The binder covers a surface of the target, an ABM domain-containing protein, that is mostly helical and runs out into a loop and the edge of a strand. Aromatic and aliphatic side chains occupy the middle, with charged residues around the rim. The binder, an 89-residue minibinder, lays two helices across it.

Target sequence: MSNIVELASFYLKKEVSLPDFFQVSDKFNSEFLSVQKGYISRKLLVNGEKWLDLVIWETMEDAQNAVKEFYNSKPALEYASFMLENEGDLLHFSVQKSY

Starting binder sequence: DQEEEEEEKEERIRRIIRFMLSAFRFFLRTFLRALREIIAEAHHHDGDHHEEEIERKMKMLRDMFRNFINVMRNLLEEILEELEELEHQ

Predicted complex (target, then binder):
Amino acid sequence: MSNIVELASFYLKKEVSLPDFFQVSDKFNSEFLSVQKGYISRKLLVNGEKWLDLVIWETMEDAQNAVKEFYNSKPALEYASFMLENEGDLLHFSVQKSY
Amino acid sequence: DQEEEEEEKEERIRRIIRFMLSAFRFFLRTFLRALREIIAEAHHHDGDHHEEEIERKMKMLRDMFRNFINVMRNLLEEILEELEELEHQ
């Protein structure tokens, strides 16, 4: 059974301060992600202005359920409200090999 | 004082509305992107497995939409509560 790698890419709105963004990110992690079935780990990454949320899930079903539940969570939607709505992508990959 | 309290309630209502608008735009783009992908997939013929996957994705879309409606309704109720408090001064 292979783990799932979730890659959520986005850009922040122009006037967002990083301390405020990290505060909503911490709340999103503690109140939403960490309590989702199948959640394993998260890394919040940046390269220049492009951000990437890298999340590891146990199964594709768990990852897909979390996408659905995201829209039932005020902390998750608050986190998303810091992002440019026209920019971003959400991809899920099955791990085929680990080295 | 009362003027300061009224300004705080107005600002709270503004923040709720601003949040609702941002969440709605984010939801709509996600929803429409997913729907476009389902429509594109439906134009590719692949038998029974293809139809089951499309039906599962459609169910996921409906559940997402329902969840979002519930959050928006709760936010509107919060606005109504603030307005009622201003009315009953």
């Amino acid at each position: 059974m292979s783990n799932i790698v979730e890659l959520a890419s986005f850009y922040l709105k122009k006037e967002v301060s990083l301390p405020d963004f990290f505060q909503v990110s911490d709340k999103f992690n503690s109140e939403f992600l960490s309590v989702q079935k199948g959640y394993i780990s998260r890394k919040l990454l940046v390269n220049g202005e492009k951000w990437l949320d890298l999340v590891i899930w146990e199964t594709m079903e768990d990852a897909q359920n979390a996408v659905k539940e995201f829209y039932n969570s005020k902390p998750a939607l608050e986190y998303a409200s810091f992002m440019l709505e026209n920019e971003g992508d959400l991809l899920h990959f099955s791990v085929q090999k680990s080295y | 004082d009362q003027e300061e309290e009224e300004e705080e309630k107005e600002e709270r209502i503004r923040r709720i509305i601003r949040f609702m608008l941002s969440a709605f735009r984010f939801f709509l783009r996600t929803f429409l992107r997913a729907l476009r992908e389902i429509i594109a997939e439906a134009h590719h013929h692949d038998g029974d497995h293809h139809e089951e996957e499309i039906e599962r994705k459609m169910k996921m879309l409906r559940d997402m939409f329902r969840n979002f409606i519930n959050v928006m309704r709760n936010l509107l109720e919060e606005i109504l509560e603030e307005l009622e408090e201003l009315e009953h001064q």

Nothing here has been assayed: the structures and all effects on binding are computed. Each variant is built on the baseline, the best design up to that point, and compared with it.

## Variant 1: F19→H + F68→A

Binder F19, on helix 1, lies against target L77 and E78, while binder F68, on helix 2, rests on target Y71 and L77. The predicted verdict on F19→H + F68→A is an impaired binder, and the baseline stays.

The variant has no reliable placement on the target. Histidine is more polar than phenylalanine and alanine much smaller, so both probably weaken the hydrophobic cover over target L77, though their effects cannot be separated.

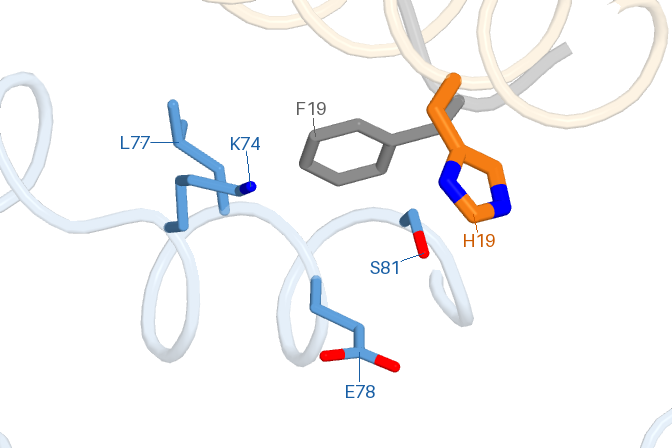
F19→H overlaid on the baseline pose near target K74, L77, E78 and S81, with the old side chain gray, the new one orange and target residues blue. Each close-up shows one of several predicted models, with close polar atoms joined by dashes; the text counts only contacts that most of the models share.

## Variant 2: L75→F

Binder L75, on helix 2, leans on target K74. After L75→F the modelled interface is plausibly less stable, so leucine remains.

No dependable pose emerges to explain this. A rigid ring may be awkward to fit beside the charged rim.

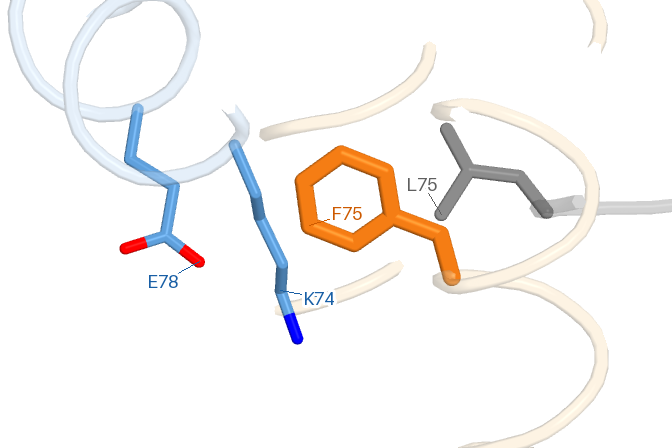
L75→F beside target K74 and E78.

## Variant 3: F68→W

This substitution enlarges the binder ring that sits on target Y71 and L77. Against the baseline, F68→W is predicted to be weaker, and it is dropped.

The binding mode becomes uncertain. Tryptophan keeps the aromatic character, so the likely trouble is the size or shape of the indole.

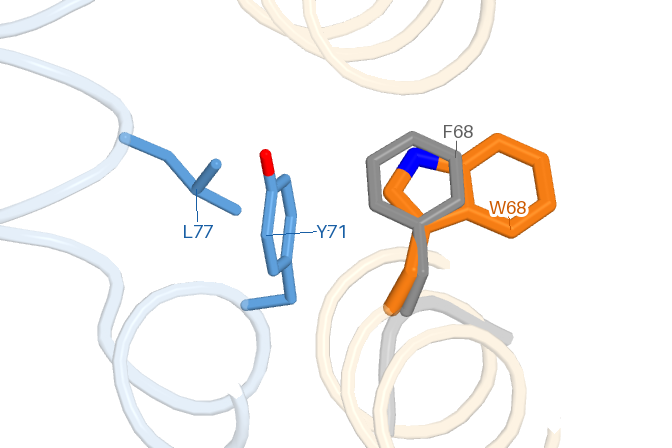
F68→W overlaid on the baseline pose, with target Y71 and L77.

## Variant 4: D63→Y

Binder D63, on helix 2, lies alongside target K68 and forms a salt bridge with it. Carrying D63→Y, the binder is expected to bind worse than the baseline, which stands.

The variant cannot be placed with confidence. Tyrosine could lie along a lysine, but it offers no negative charge, and losing the salt bridge is a reasonable explanation.

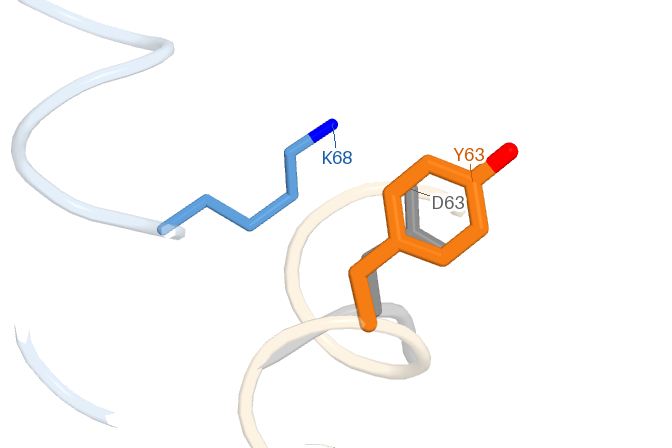
D63→Y overlaid on the baseline pose next to target K68.

## Variant 5: F27→W + D63→W + M64→W

Binder F27, on helix 1, touches target Y71. On helix 2, D63 pairs with target K68, and M64 spans target K68 and Y71. In terms of predicted binding, the triple substitution is a step backward and is discarded.

Again the pose is unresolved. The tryptophans may crowd the space around target Y71, and the salt bridge is forfeited too, so no single change can be blamed.

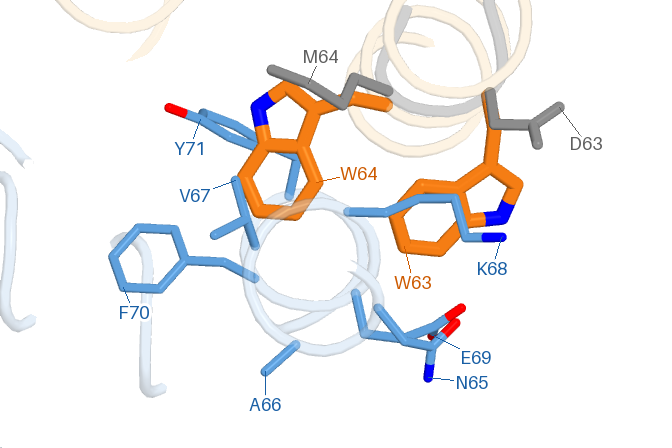
D63→W and M64→W overlaid on the baseline pose, along target N65 to Y71, including K68.

## Variant 6: F68→I

Here the binder phenylalanine over target Y71 and L77 gives way to a branched aliphatic residue. F68→I boosts computed affinity and becomes the baseline.

Isoleucine keeps both partners, and binder A23 now reaches target L77 as well. A more compact hydrophobic residue probably lets the helices settle closer, which would also fit the result with tryptophan. The alanine variant says little about the lower size limit, since it also changed F19.

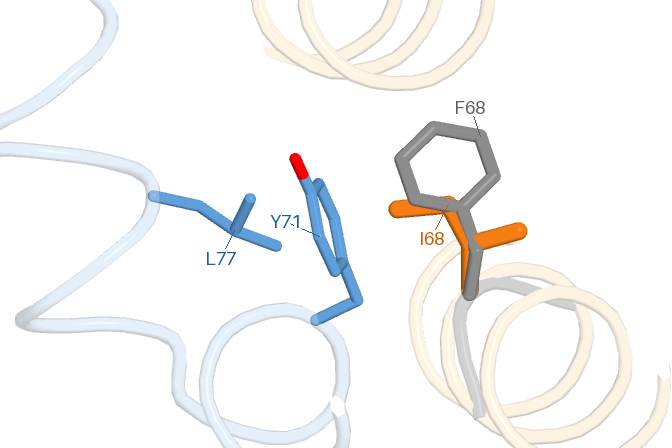
F68→I with target Y71 and L77.

## Variant 7: T30→I + M60→S + N67→K

In the starting structure, binder T30 on helix 1 hydrogen-bonds to target Y71. On helix 2, M60 covers target Q64 and V67, while N67 hydrogen-bonds to the backbone of target K68 and touches Y71 and N72. The computed verdict on the combination is a badly impaired binder, and none of it is kept.

There is no trustworthy pose. Isoleucine cannot hydrogen-bond through its side chain, serine gives up most of methionine's nonpolar surface, and lysine brings positive charge close to target K68. Any of these could contribute.

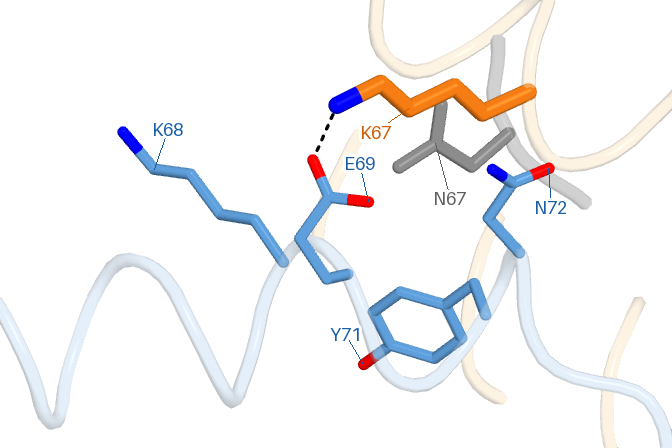
N67→K among target K68, E69, Y71 and N72.

## Variant 8: R56→Q

Binder R56, on helix 2, hydrogen-bonds to target Q64 in the starting design but has no persistent contact in the current baseline. After R56→Q the modelled interface is plausibly as stable as before, and the baseline is unchanged.

Glutamine finds no lasting partner either, suggesting that this position contributes little.

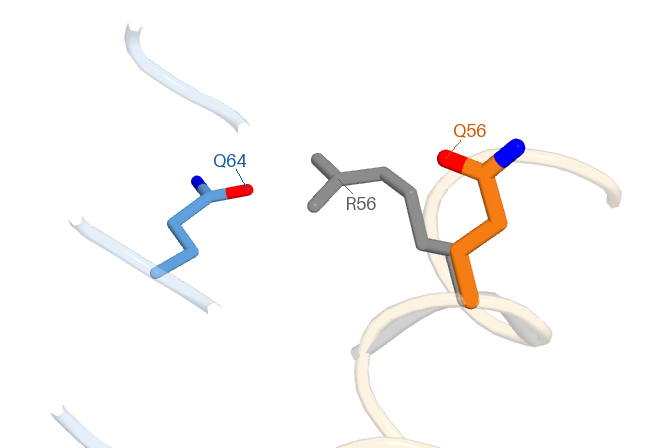
R56→Q near target Q64.

## Variant 9: V71→F

Binder V71, on helix 2, sits against target N72 and L77. Set against the baseline, V71→F comes out stronger in the prediction and is carried forward.

The ring lies on target K74 and L77. Binder I68 gives up its contact with target L77, and binder M60 gains one with target K68. Phenylalanine probably fills space that valine cannot, covering both the leucine and the aliphatic stem of the lysine.

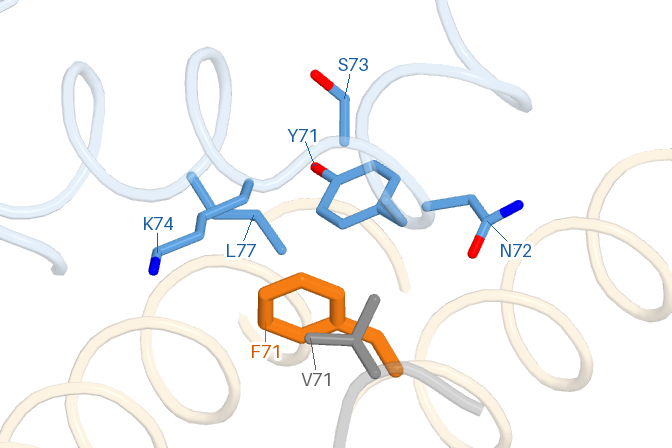
V71→F beside target Y71, N72, S73, K74 and L77.

## Variant 10: R33→K + R56→Q + L75→E

Binder R33, on helix 1, forms a salt bridge with target D89 and a hydrogen bond to the backbone of target G88. Binder R56 only grazes target Q64, and L75 no longer has a consistent contact. With all three substitutions, the binder is predicted to bind better, and this is the new baseline.

K33 keeps the salt bridge but loses the hydrogen bond, Q56 stays clear of the target, and E75 brushes target K74. Elsewhere, binder N70 meets and hydrogen-bonds to target N72, while binder R29 loses a hydrogen bond to the backbone of target E87. An acid near target K74 is chemically sensible, and R56→Q alone was neutral earlier, but the gain cannot be assigned to one change.

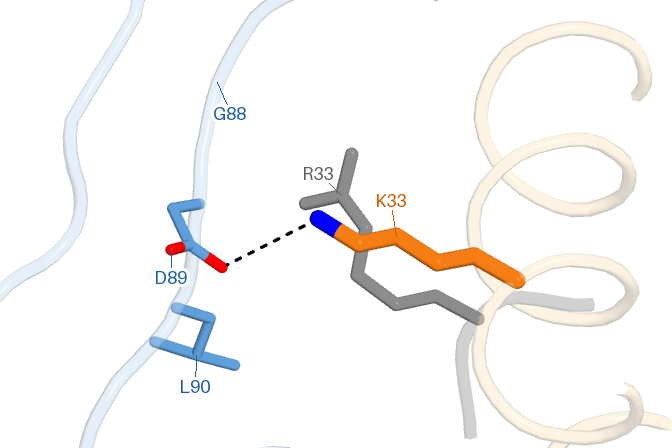
R33→K with target G88, D89 and L90.

## Variant 11: N67→L

Binder N67 nestles against target Y71 and N72 while hydrogen-bonding to the backbone of target K68. For predicted binding, N67→L is a large step backward, so asparagine stays.

Leucine touches target K68, E69, Y71 and N72, but the hydrogen bond is gone. It is similar to asparagine in size, which points to the amide as the important feature: a backbone group covered by a nonpolar side chain is left without its partner. The earlier variant containing N67→K is consistent with this.

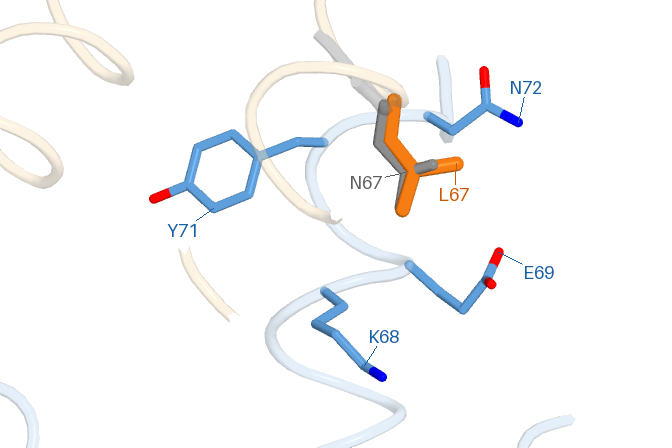
N67→L among target K68, E69, Y71 and N72.

## Variant 12: M58→V

Binder M58, on helix 2, makes no sustained contact with the target. M58→V leaves computed affinity about the same and is not adopted.

Valine is likewise out of reach. Binder K59 no longer sits close to the like charge of target K68, but this brings no evident benefit.

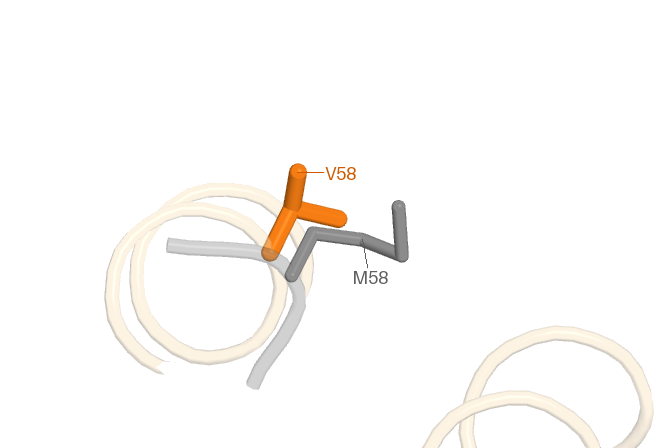
M58→V, with no target residue close enough to be drawn.

## Variant 13: M64→D + F71→Y

Binder M64 lies across target K68 and Y71, and binder F71 covers target K74 and L77. The verdict predicted for M64→D + F71→Y is a severely impaired binder, and the baseline holds.

No convincing pose is found. Aspartate might seem a partner for target K68, but it would put a charge against the ring of target Y71, which is probably costly. The added hydroxyl at binder position 71 may also fit poorly; it is not tested alone.

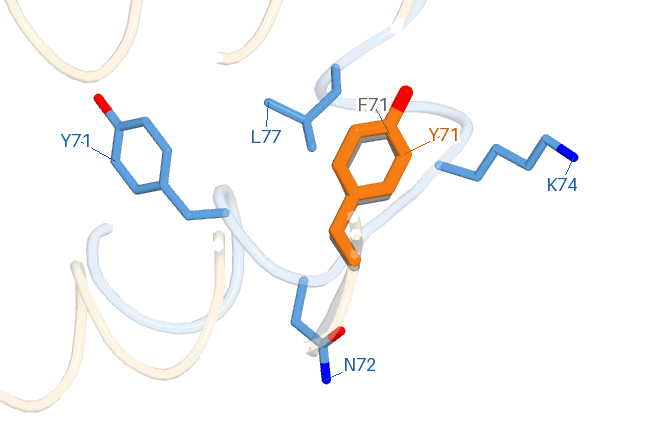
F71→Y overlaid on the baseline pose, with target Y71, N72, K74 and L77.

## Variant 14: R25→Y + F27→P + M60→F

On binder helix 1, R25 forms a salt bridge with target E85 and F27 contacts target Y71. Binder M60 stretches over target Q64, V67 and K68. After these substitutions the modelled interface is plausibly far less stable, and they are set aside.

The variant has no well-defined pose. Proline in mid-helix is a natural suspect because it breaks backbone hydrogen bonding, but the lost salt bridge and the stiffer side chain at position 60 could also matter.

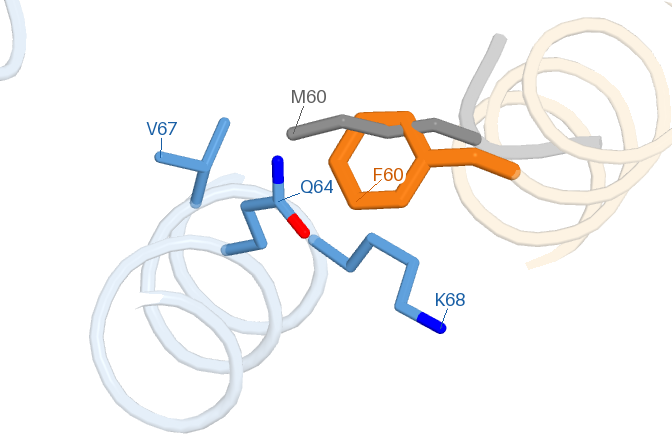
M60→F beside target Q64, V67 and K68.

## Variant 15: R29→F + T30→N

On helix 1, binder R29 now rests on target E85 and N86 without its original hydrogen bonds, and T30 makes only glancing contact with target Y71. Compared with the baseline, R29→F + T30→N is predicted to be stronger, and both substitutions are kept.

F29 lies on the same loop residues, and N30 still just skims target Y71, so the contacts do not explain the gain. A ring may suit a position where arginine was serving only as packing, but neither change is isolated.

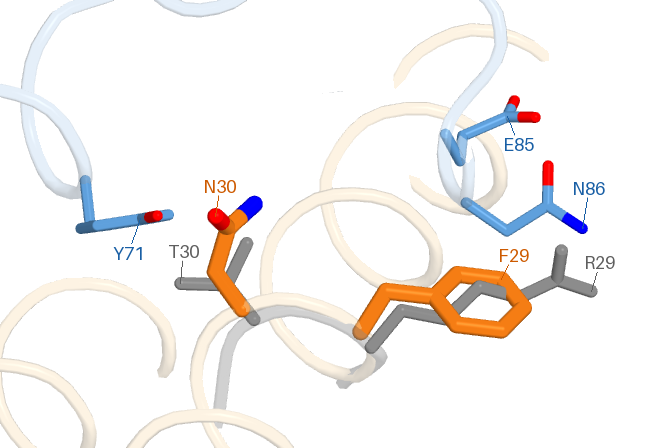
R29→F and T30→N with target Y71, E85 and N86.

## Variant 16: I16→L

Binder I16, on helix 1, has no regular partner on the target. Carrying I16→L, the binder is expected to bind like the baseline, which is retained.

Leucine also stays off the target, so a neutral result for this conservative exchange is unsurprising.

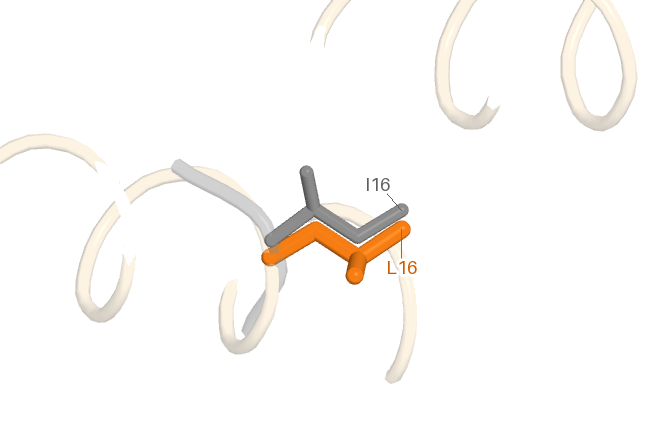
I16→L, with no target residue near enough to be shown.

## The final design and the target's preferences

The best design is variant 15, which carries R29→F + T30→N + R33→K + R56→Q + F68→I + V71→F + L75→E. It is predicted to bind far better than the starting design, with a confidently modelled interface.

Final binder sequence: DQEEEEEEKEERIRRIIRFMLSAFRFFLFNFLKALREIIAEAHHHDGDHHEEEIEQKMKMLRDMFRNIINFMRNELEEILEELEELEHQ

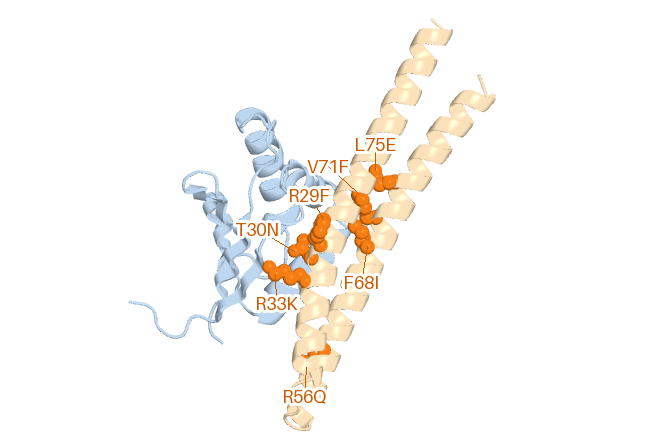
The final complex, with the target pale blue, the binder pale orange and the side chains that differ from the start as orange spheres.

The predictions favor a closely fitted hydrophobic center. Binder F26, F27, M64 and I68 surround target Y71, while binder F19, A23 and F71 cover target L77. Size matters position by position, with compact isoleucine preferred at binder 68 and a phenylalanine ring at binder 71. At either side, binder M60 lies over target V67 and binder F29 over the loop at target E85 and N86.

Around that center, the predictions favor matched polar groups, above all binder N67 for its hydrogen bond to the backbone of target K68, with binder N70 bonding to target N72 nearby. In the final model, binder D63 pairs with target K68, binder E75 and E78 with target K74, binder R25 with target E85, and binder K33 with target D89. Binder positions 16, 56 and 58 tolerate the changes tried.

The predictions argue against leucine at binder 67, tryptophan at 68, tyrosine in place of the acid at 63, and phenylalanine at 75. Less directly, because these appear only in combinations, they also discourage polar or charged residues in the hydrophobic center, clustered tryptophans, and proline within a binding helix.